Antibody design against a DUF7344 domain-containing protein from Natrialbaceae

Target sequence: MTEFPIVDENGIVRATPSADTVLELLANDRRRAVVAALDRHDENWMRVETLVERLSTTFETTEWKIELHHVHLPMLDDEGLVEYDDRNGTVRYYDCELVTDVLTAVERHAIG

Starting Fv, numbered sequentially along each chain: VH: EVQLQQSGAELVKPGASVKLSCTASGFSITINEIHWVKQRPEKGLEWIGRIAPSKRNIKYDPKFQDKATITADTSSNTAYLQLSSLTSEDTAVYYCAGNDLGNLTYWGQGTTLTVSS VL: DIQMTQSPASLSASVGETVTITCRASGNIGIYVAWYQQKQGKSPQLLVYNADLLEDGVPSRFSGSGSGTQYSLKINSLQPEDFGSYYCQHQGEGPNTFGGGTKLEIK

All structures here were modeled, and the binding outcomes were predicted from them rather than measured.

1. Versus the starting antibody, which served as the first reference, heavy Gly102Met was predicted to bind worse. This CDR-H3 glycine had only grazed target Trp45, and the methionine design could not be placed reliably. There may have been too little room for a long side chain.

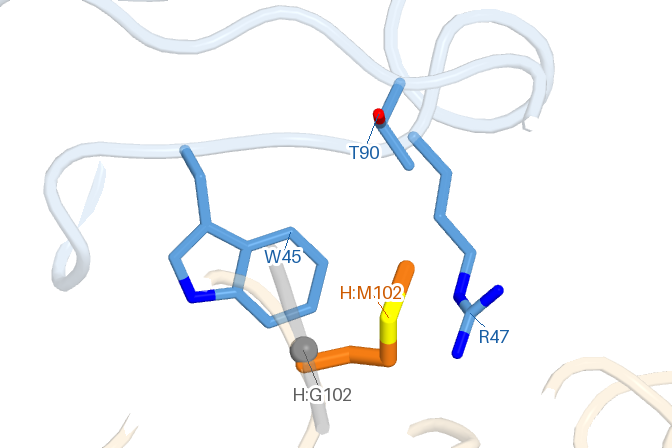
Heavy Gly102Met near target Trp45, Arg47 and Thr90, with the old side chain gray, the new one orange and target residues blue. These views use one predicted model apiece and draw its polar contacts as dashes; the text counts only contacts that most of the models share.

2. If I had to sum up the prediction for heavy Ser28Val in a word, it'd be better. Both residues, in CDR-H1, lay against target Glu9 and Asn10 and made a backbone hydrogen bond with Glu9, so local contacts didn't explain the gain. Elsewhere, heavy Glu33 gained hydrogen bonds to target Asn44 and eased away from the like charge of Glu43, while heavy Phe27 lost a hydrogen bond and heavy Lys59 a salt bridge. This became the reference.

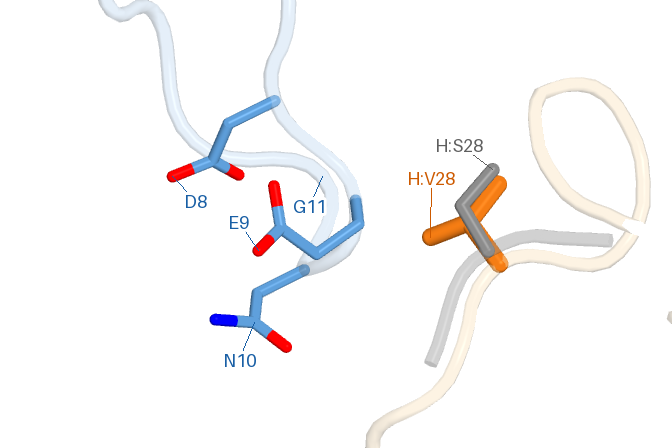
Heavy Ser28Val beside target Asp8, Glu9 and Asn10.

3. Predicted affinity for heavy Asn32Gln with heavy Lys55Thr: a large decline from the reference. Asn32 had made only light contact, but Lys55 in CDR-H2 had hydrogen-bonded to the backbone of target Leu38, Asp39 and His41. Threonine probably lacked that reach, though no dependable model emerged to check.

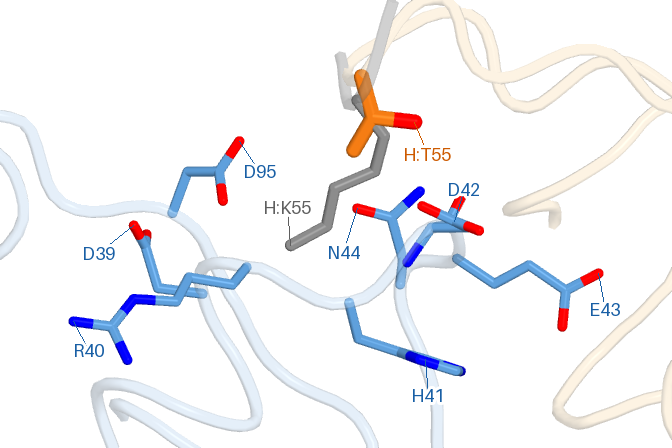
Heavy Lys55Thr overlaid on the earlier pose, near target Asp39, His41 and Asp42.

4. Against the reference, heavy Glu33Asp with heavy Lys55Arg was expected to bind worse. Glu33 in CDR-H1 had rested against target Glu43 and hydrogen-bonded to Asn44. Both changes preserved charge, which suggested that length or shape mattered, but the new binding geometry was uncertain.

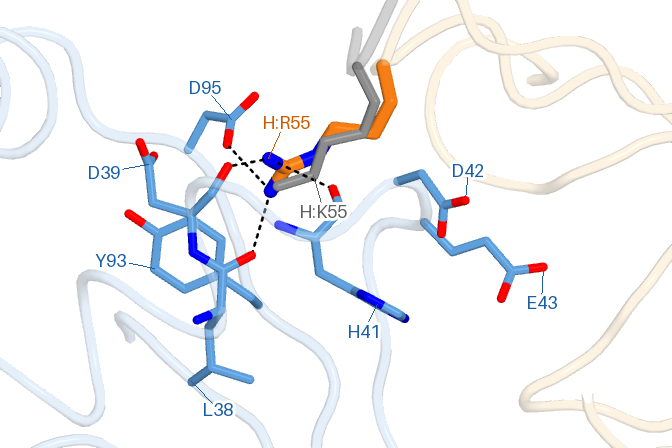
Heavy Lys55Arg near target Asp39, His41 and Asp95.

5. In short, the prediction for heavy Lys55Arg with light Tyr49Phe was much worse. The framework tyrosine had leaned on target Asn88, and phenylalanine kept its ring without the hydroxyl. With no trustworthy complex, I couldn't separate that loss from a disturbance of the lysine's hydrogen bonds.

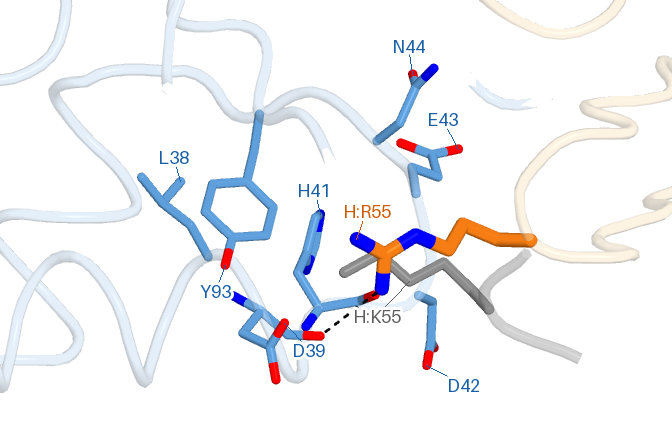
Heavy Lys55Arg beside target Leu38, Asp39, His41 and Asn44.

6. Computed affinity for heavy Lys55Arg with light Tyr32Met: a steep drop from the reference. Tyr32 in CDR-L1 had lain against target Arg47 and hydrogen-bonded to Glu49. Methionine offered neither ring nor hydroxyl, a plausible cost, although this paired design never settled into a clear pose.

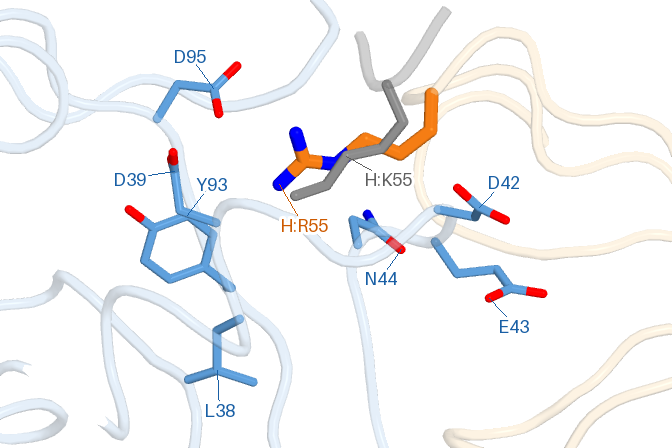
Heavy Lys55Arg near target Asp42, Glu43, Tyr93 and Asp95.

7. Versus the reference, heavy Val28Ile with heavy Asn99Asp was predicted to bind far worse. Val28 had contacted target Glu9 and Asn10, while Asn99 in CDR-H3 had brushed target Trp45. Extra bulk or another negative charge facing an acidic surface could have hurt, but the model was too uncertain to say.

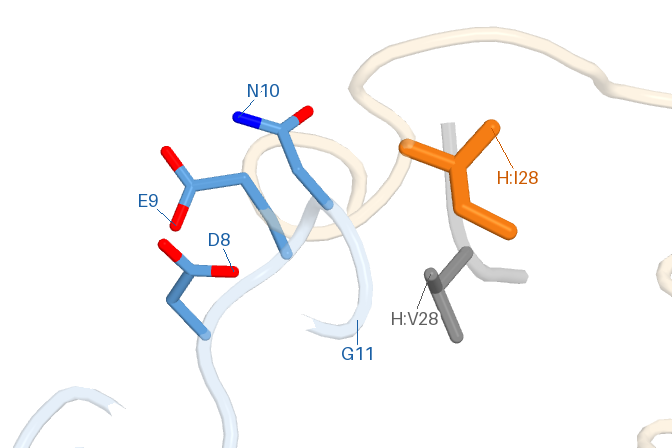
Heavy Val28Ile overlaid on the earlier pose, beside target Glu9 and Asn10.

8. If I had to sum up heavy Asn99Leu alone, the prediction would be far worse. No reliable placement emerged, and asparagine's faint contact with target Trp45 hardly explained the loss. Its amide may have supported the shape of CDR-H3 in a way neither leucine nor aspartate could.

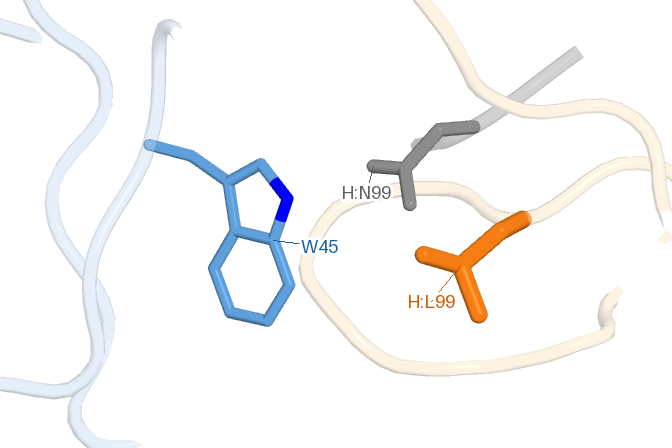
Heavy Asn99Leu next to target Trp45.

9. Expected affinity for light Tyr32Asn with light Glu93Trp: a large decline. The design removed both the ring against target Arg47 and the CDR-L3 carboxylate that had formed a salt bridge with target Arg54. Either loss could have mattered, and the new contacts remained unresolved.

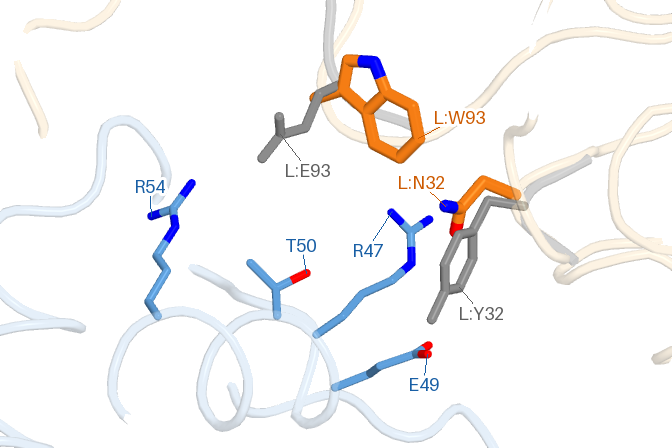
Light Tyr32Asn and Glu93Trp overlaid on the earlier pose, near target Arg47, Glu49 and Arg54.

10. Compared with the reference, heavy Ile31Arg with heavy Lys55Arg was predicted to bind better. In CDR-H1, Arg31 kept isoleucine's backbone hydrogen bonds to target Asn44 and Arg92. Despite sitting near Arg92's like charge, it added salt bridges to target Glu9 and Glu83 and a hydrogen bond to Tyr94. Heavy Arg55 held the backbone of target Asp39 and His41, released Leu38 and formed a salt bridge with Asp95. Heavy Thr30 also took over from Val28 in contacting target Glu9 and Asn10. Better charge pairing probably helped, though neither change was isolated. Both were carried forward in the new reference.

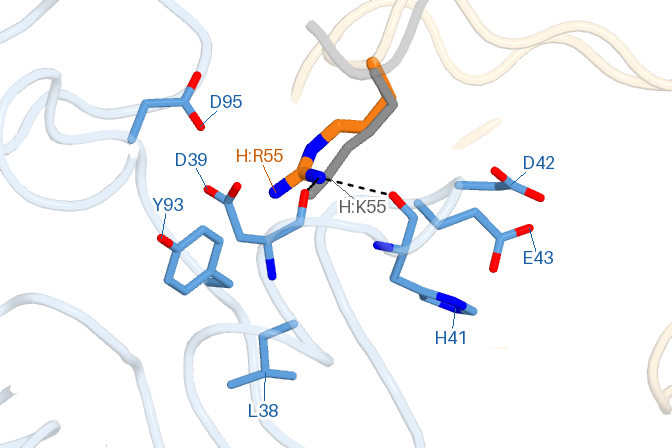
Heavy Lys55Arg among target Asp39, His41, Asp42 and Asp95.

11. Put briefly, the prediction for heavy Asn32Gln with light Tyr32Asp was much worse. The asparagine had only skimmed target Arg92, whereas the tyrosine had engaged target Arg47 and Glu49. Aspartate might have repelled Glu49, but there was no credible pose to confirm it.

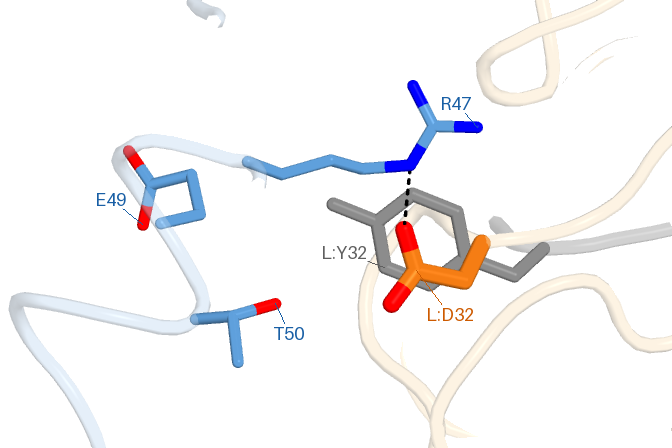
Light Tyr32Asp near target Arg47, Glu49 and Thr50.

12. Modeled affinity for heavy Arg55Lys with heavy Leu101Phe: a sharp fall from the reference. Lysine kept the hydrogen bonds to the backbone of target Asp39 and His41 but lost the Asp95 salt bridge. In CDR-H3, phenylalanine traded leucine's contacts with target Trp45 and Thr90 for Glu83 and Arg92. Heavy Arg31 also lost its bridge to target Glu9, perhaps because the ring crowded its site.

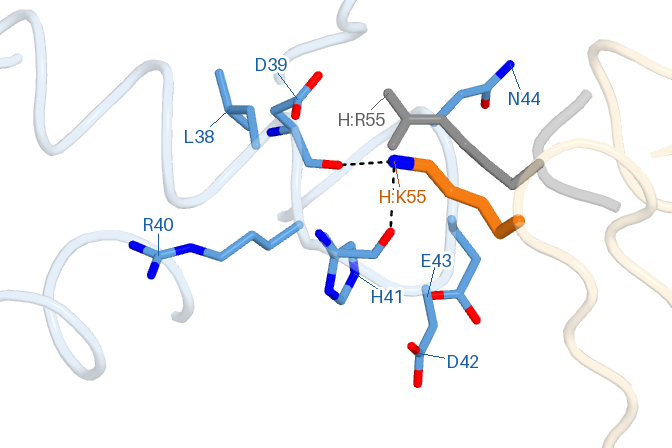
Heavy Arg55Lys beside target Asp39, His41 and Glu43.

13. Versus the reference, heavy Asn57Ser with heavy Leu101Phe was expected to bind far worse. In CDR-H2, serine still hydrogen-bonded to target Asp42, now through that residue's backbone. Phenylalanine touched target Thr90 and Arg92 but again left Trp45, suggesting that leucine fitted the tryptophan better.

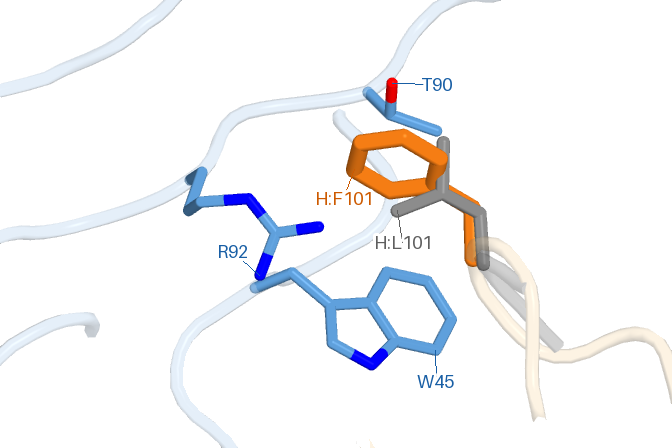
Heavy Leu101Phe near target Trp45, Thr90 and Arg92.

14. If I had to sum up heavy Thr30Gln with heavy Arg31Glu, the computed result would be far worse. Glutamine kept none of threonine's contacts with target Glu9, Asn10 and Asn44. Glutamate retained the backbone hydrogen bonds but lost the salt bridges to target Glu9 and Glu83 and the bond to Tyr94. Reversing the charge beside those acids likely contributed.

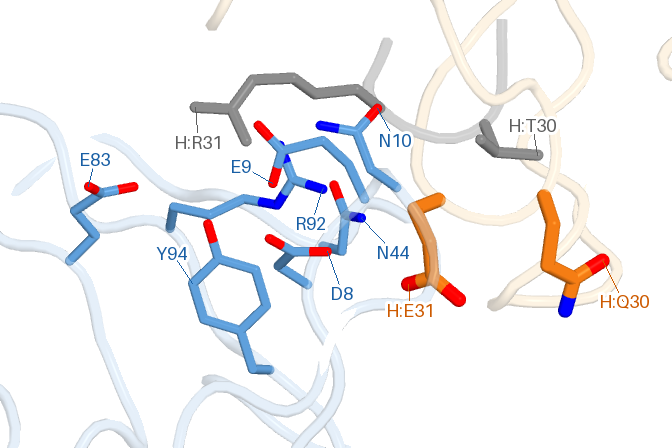
Heavy Thr30Gln and Arg31Glu near target Glu9, Asn10, Glu83 and Tyr94.

15. Predicted affinity for heavy Arg55Lys with heavy Asn57Ser: a decline from the reference. Lysine regained the backbone of target Leu38 but gave up Asp95, while serine touched target Asp42 without asparagine's hydrogen bond. The drop was milder than in designs 12 and 13, hinting that their shared heavy Leu101Phe was costly, though it was never tested alone.

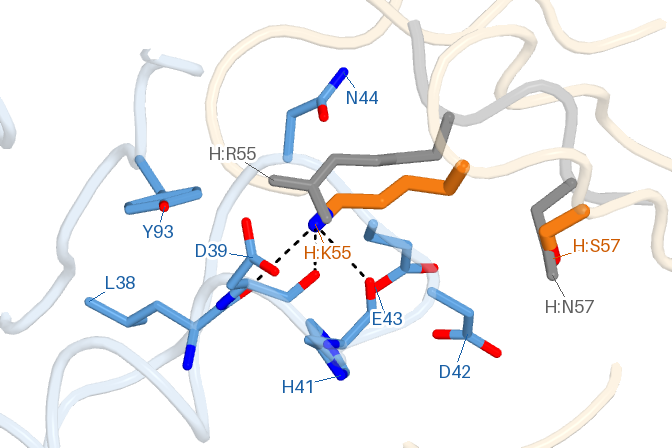
Heavy Arg55Lys and Asn57Ser beside target Leu38, His41 and Asp42.

16. Against the reference, heavy Arg55Asp was predicted to bind far worse. Arginine had donated hydrogen bonds to the backbone of target Asp39 and His41 and paired with Asp95. Aspartate could do neither and was probably repelled by this acidic patch, although its position couldn't be established.

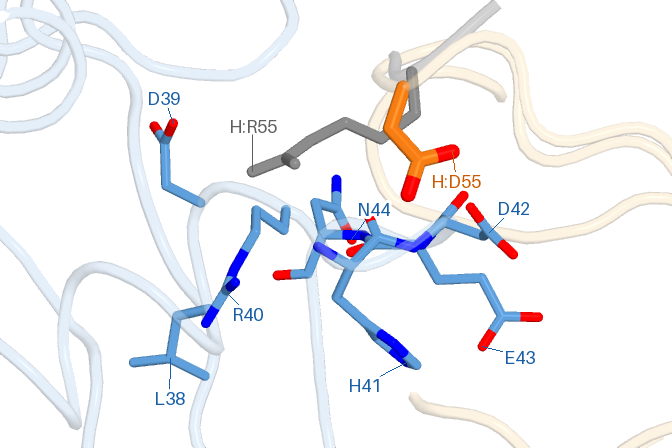
Heavy Arg55Asp overlaid on the earlier pose, near target Asp39, Asp42 and Glu43.

17. In a word, the prediction for heavy Val28Ser with light Gly92Val was better. Heavy Val28 had by then only grazed target Asn10, as had light Gly92 in CDR-L3 with target Arg47. Neither replacement made lasting contact, and heavy Thr30 lost its hydrogen bonds to target Asn10 and Asn44, so the contacts didn't explain the gain. This became the reference.

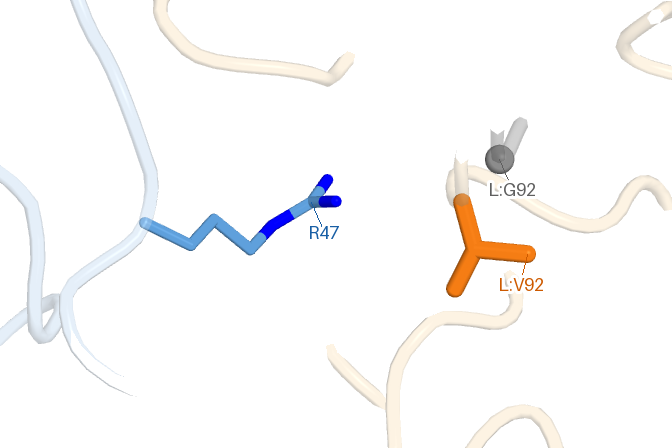
Light Gly92Val next to target Arg47.

18. Computed affinity for heavy Glu33Asp with light Tyr32Met: a large decline from the reference. Aspartate kept glutamate's contacts with target Glu43 and Trp45. Methionine stayed against target Arg47 and Glu49 but lost the hydrogen bond to Glu49. Light Gln91 also lost its backbone bond to target Arg47, and new hydrogen bonds elsewhere apparently didn't compensate.

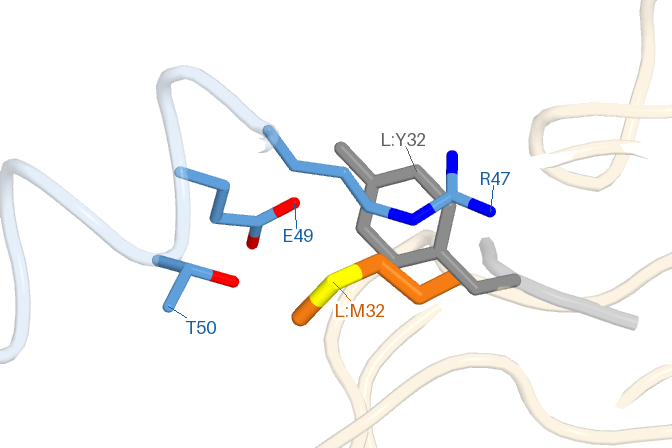
Light Tyr32Met beside target Arg47, Glu49 and Thr50.

Design 17 was the best overall and was predicted to bind far better than the start, with moderate confidence in its modeled interface. It carried heavy Ile31Arg, heavy Lys55Arg and light Gly92Val, with heavy position 28 back at serine.

Final sequence: VH: EVQLQQSGAELVKPGASVKLSCTASGFSITRNEIHWVKQRPEKGLEWIGRIAPSRRNIKYDPKFQDKATITADTSSNTAYLQLSSLTSEDTAVYYCAGNDLGNLTYWGQGTTLTVSS VL: DIQMTQSPASLSASVGETVTITCRASGNIGIYVAWYQQKQGKSPQLLVYNADLLEDGVPSRFSGSGSGTQYSLKINSLQPEDFGSYYCQHQVEGPNTFGGGTKLEIK

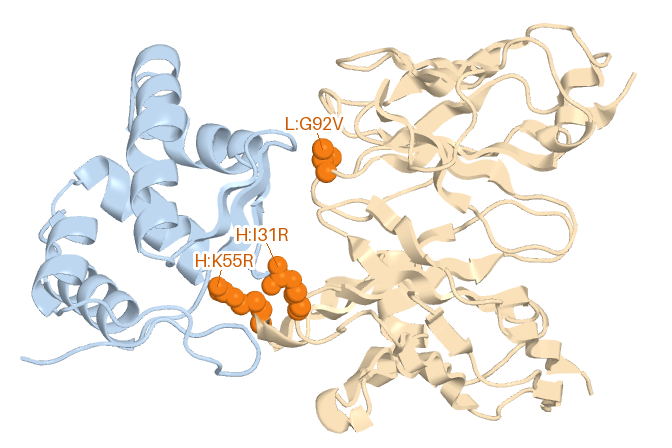
The whole final complex, with the target pale blue, the binder pale orange and side chains that differ from the start as orange spheres.

The predictions favored long, positive hydrogen-bond donors facing this target's acidic patches. That meant arginine at heavy 31, reaching target Glu9, Glu83 and Tyr94, together with arginine at heavy 55, holding the backbone of target Asp39 and His41. The latter's salt bridge to target Asp95 was absent from the final model. Heavy Glu33, Arg50, Ser54, Asn57 and Lys59 supplied polar contacts along target Asp42 to Trp45.

They also favored keeping leucine at heavy 101 against target Trp45, tyrosine's ring and hydroxyl at light 32 for target Arg47 and Glu49, and glutamate at light 93 opposite target Arg54. These preferences came from paired changes, so I'd hold them loosely, as I would valine at light 92.

The clearest things to avoid came from single changes: an acid at heavy 55, leucine at heavy 99 and methionine at heavy 102. The last two replaced residues that scarcely met the target, so sparse contact was no sign that a position was free to change.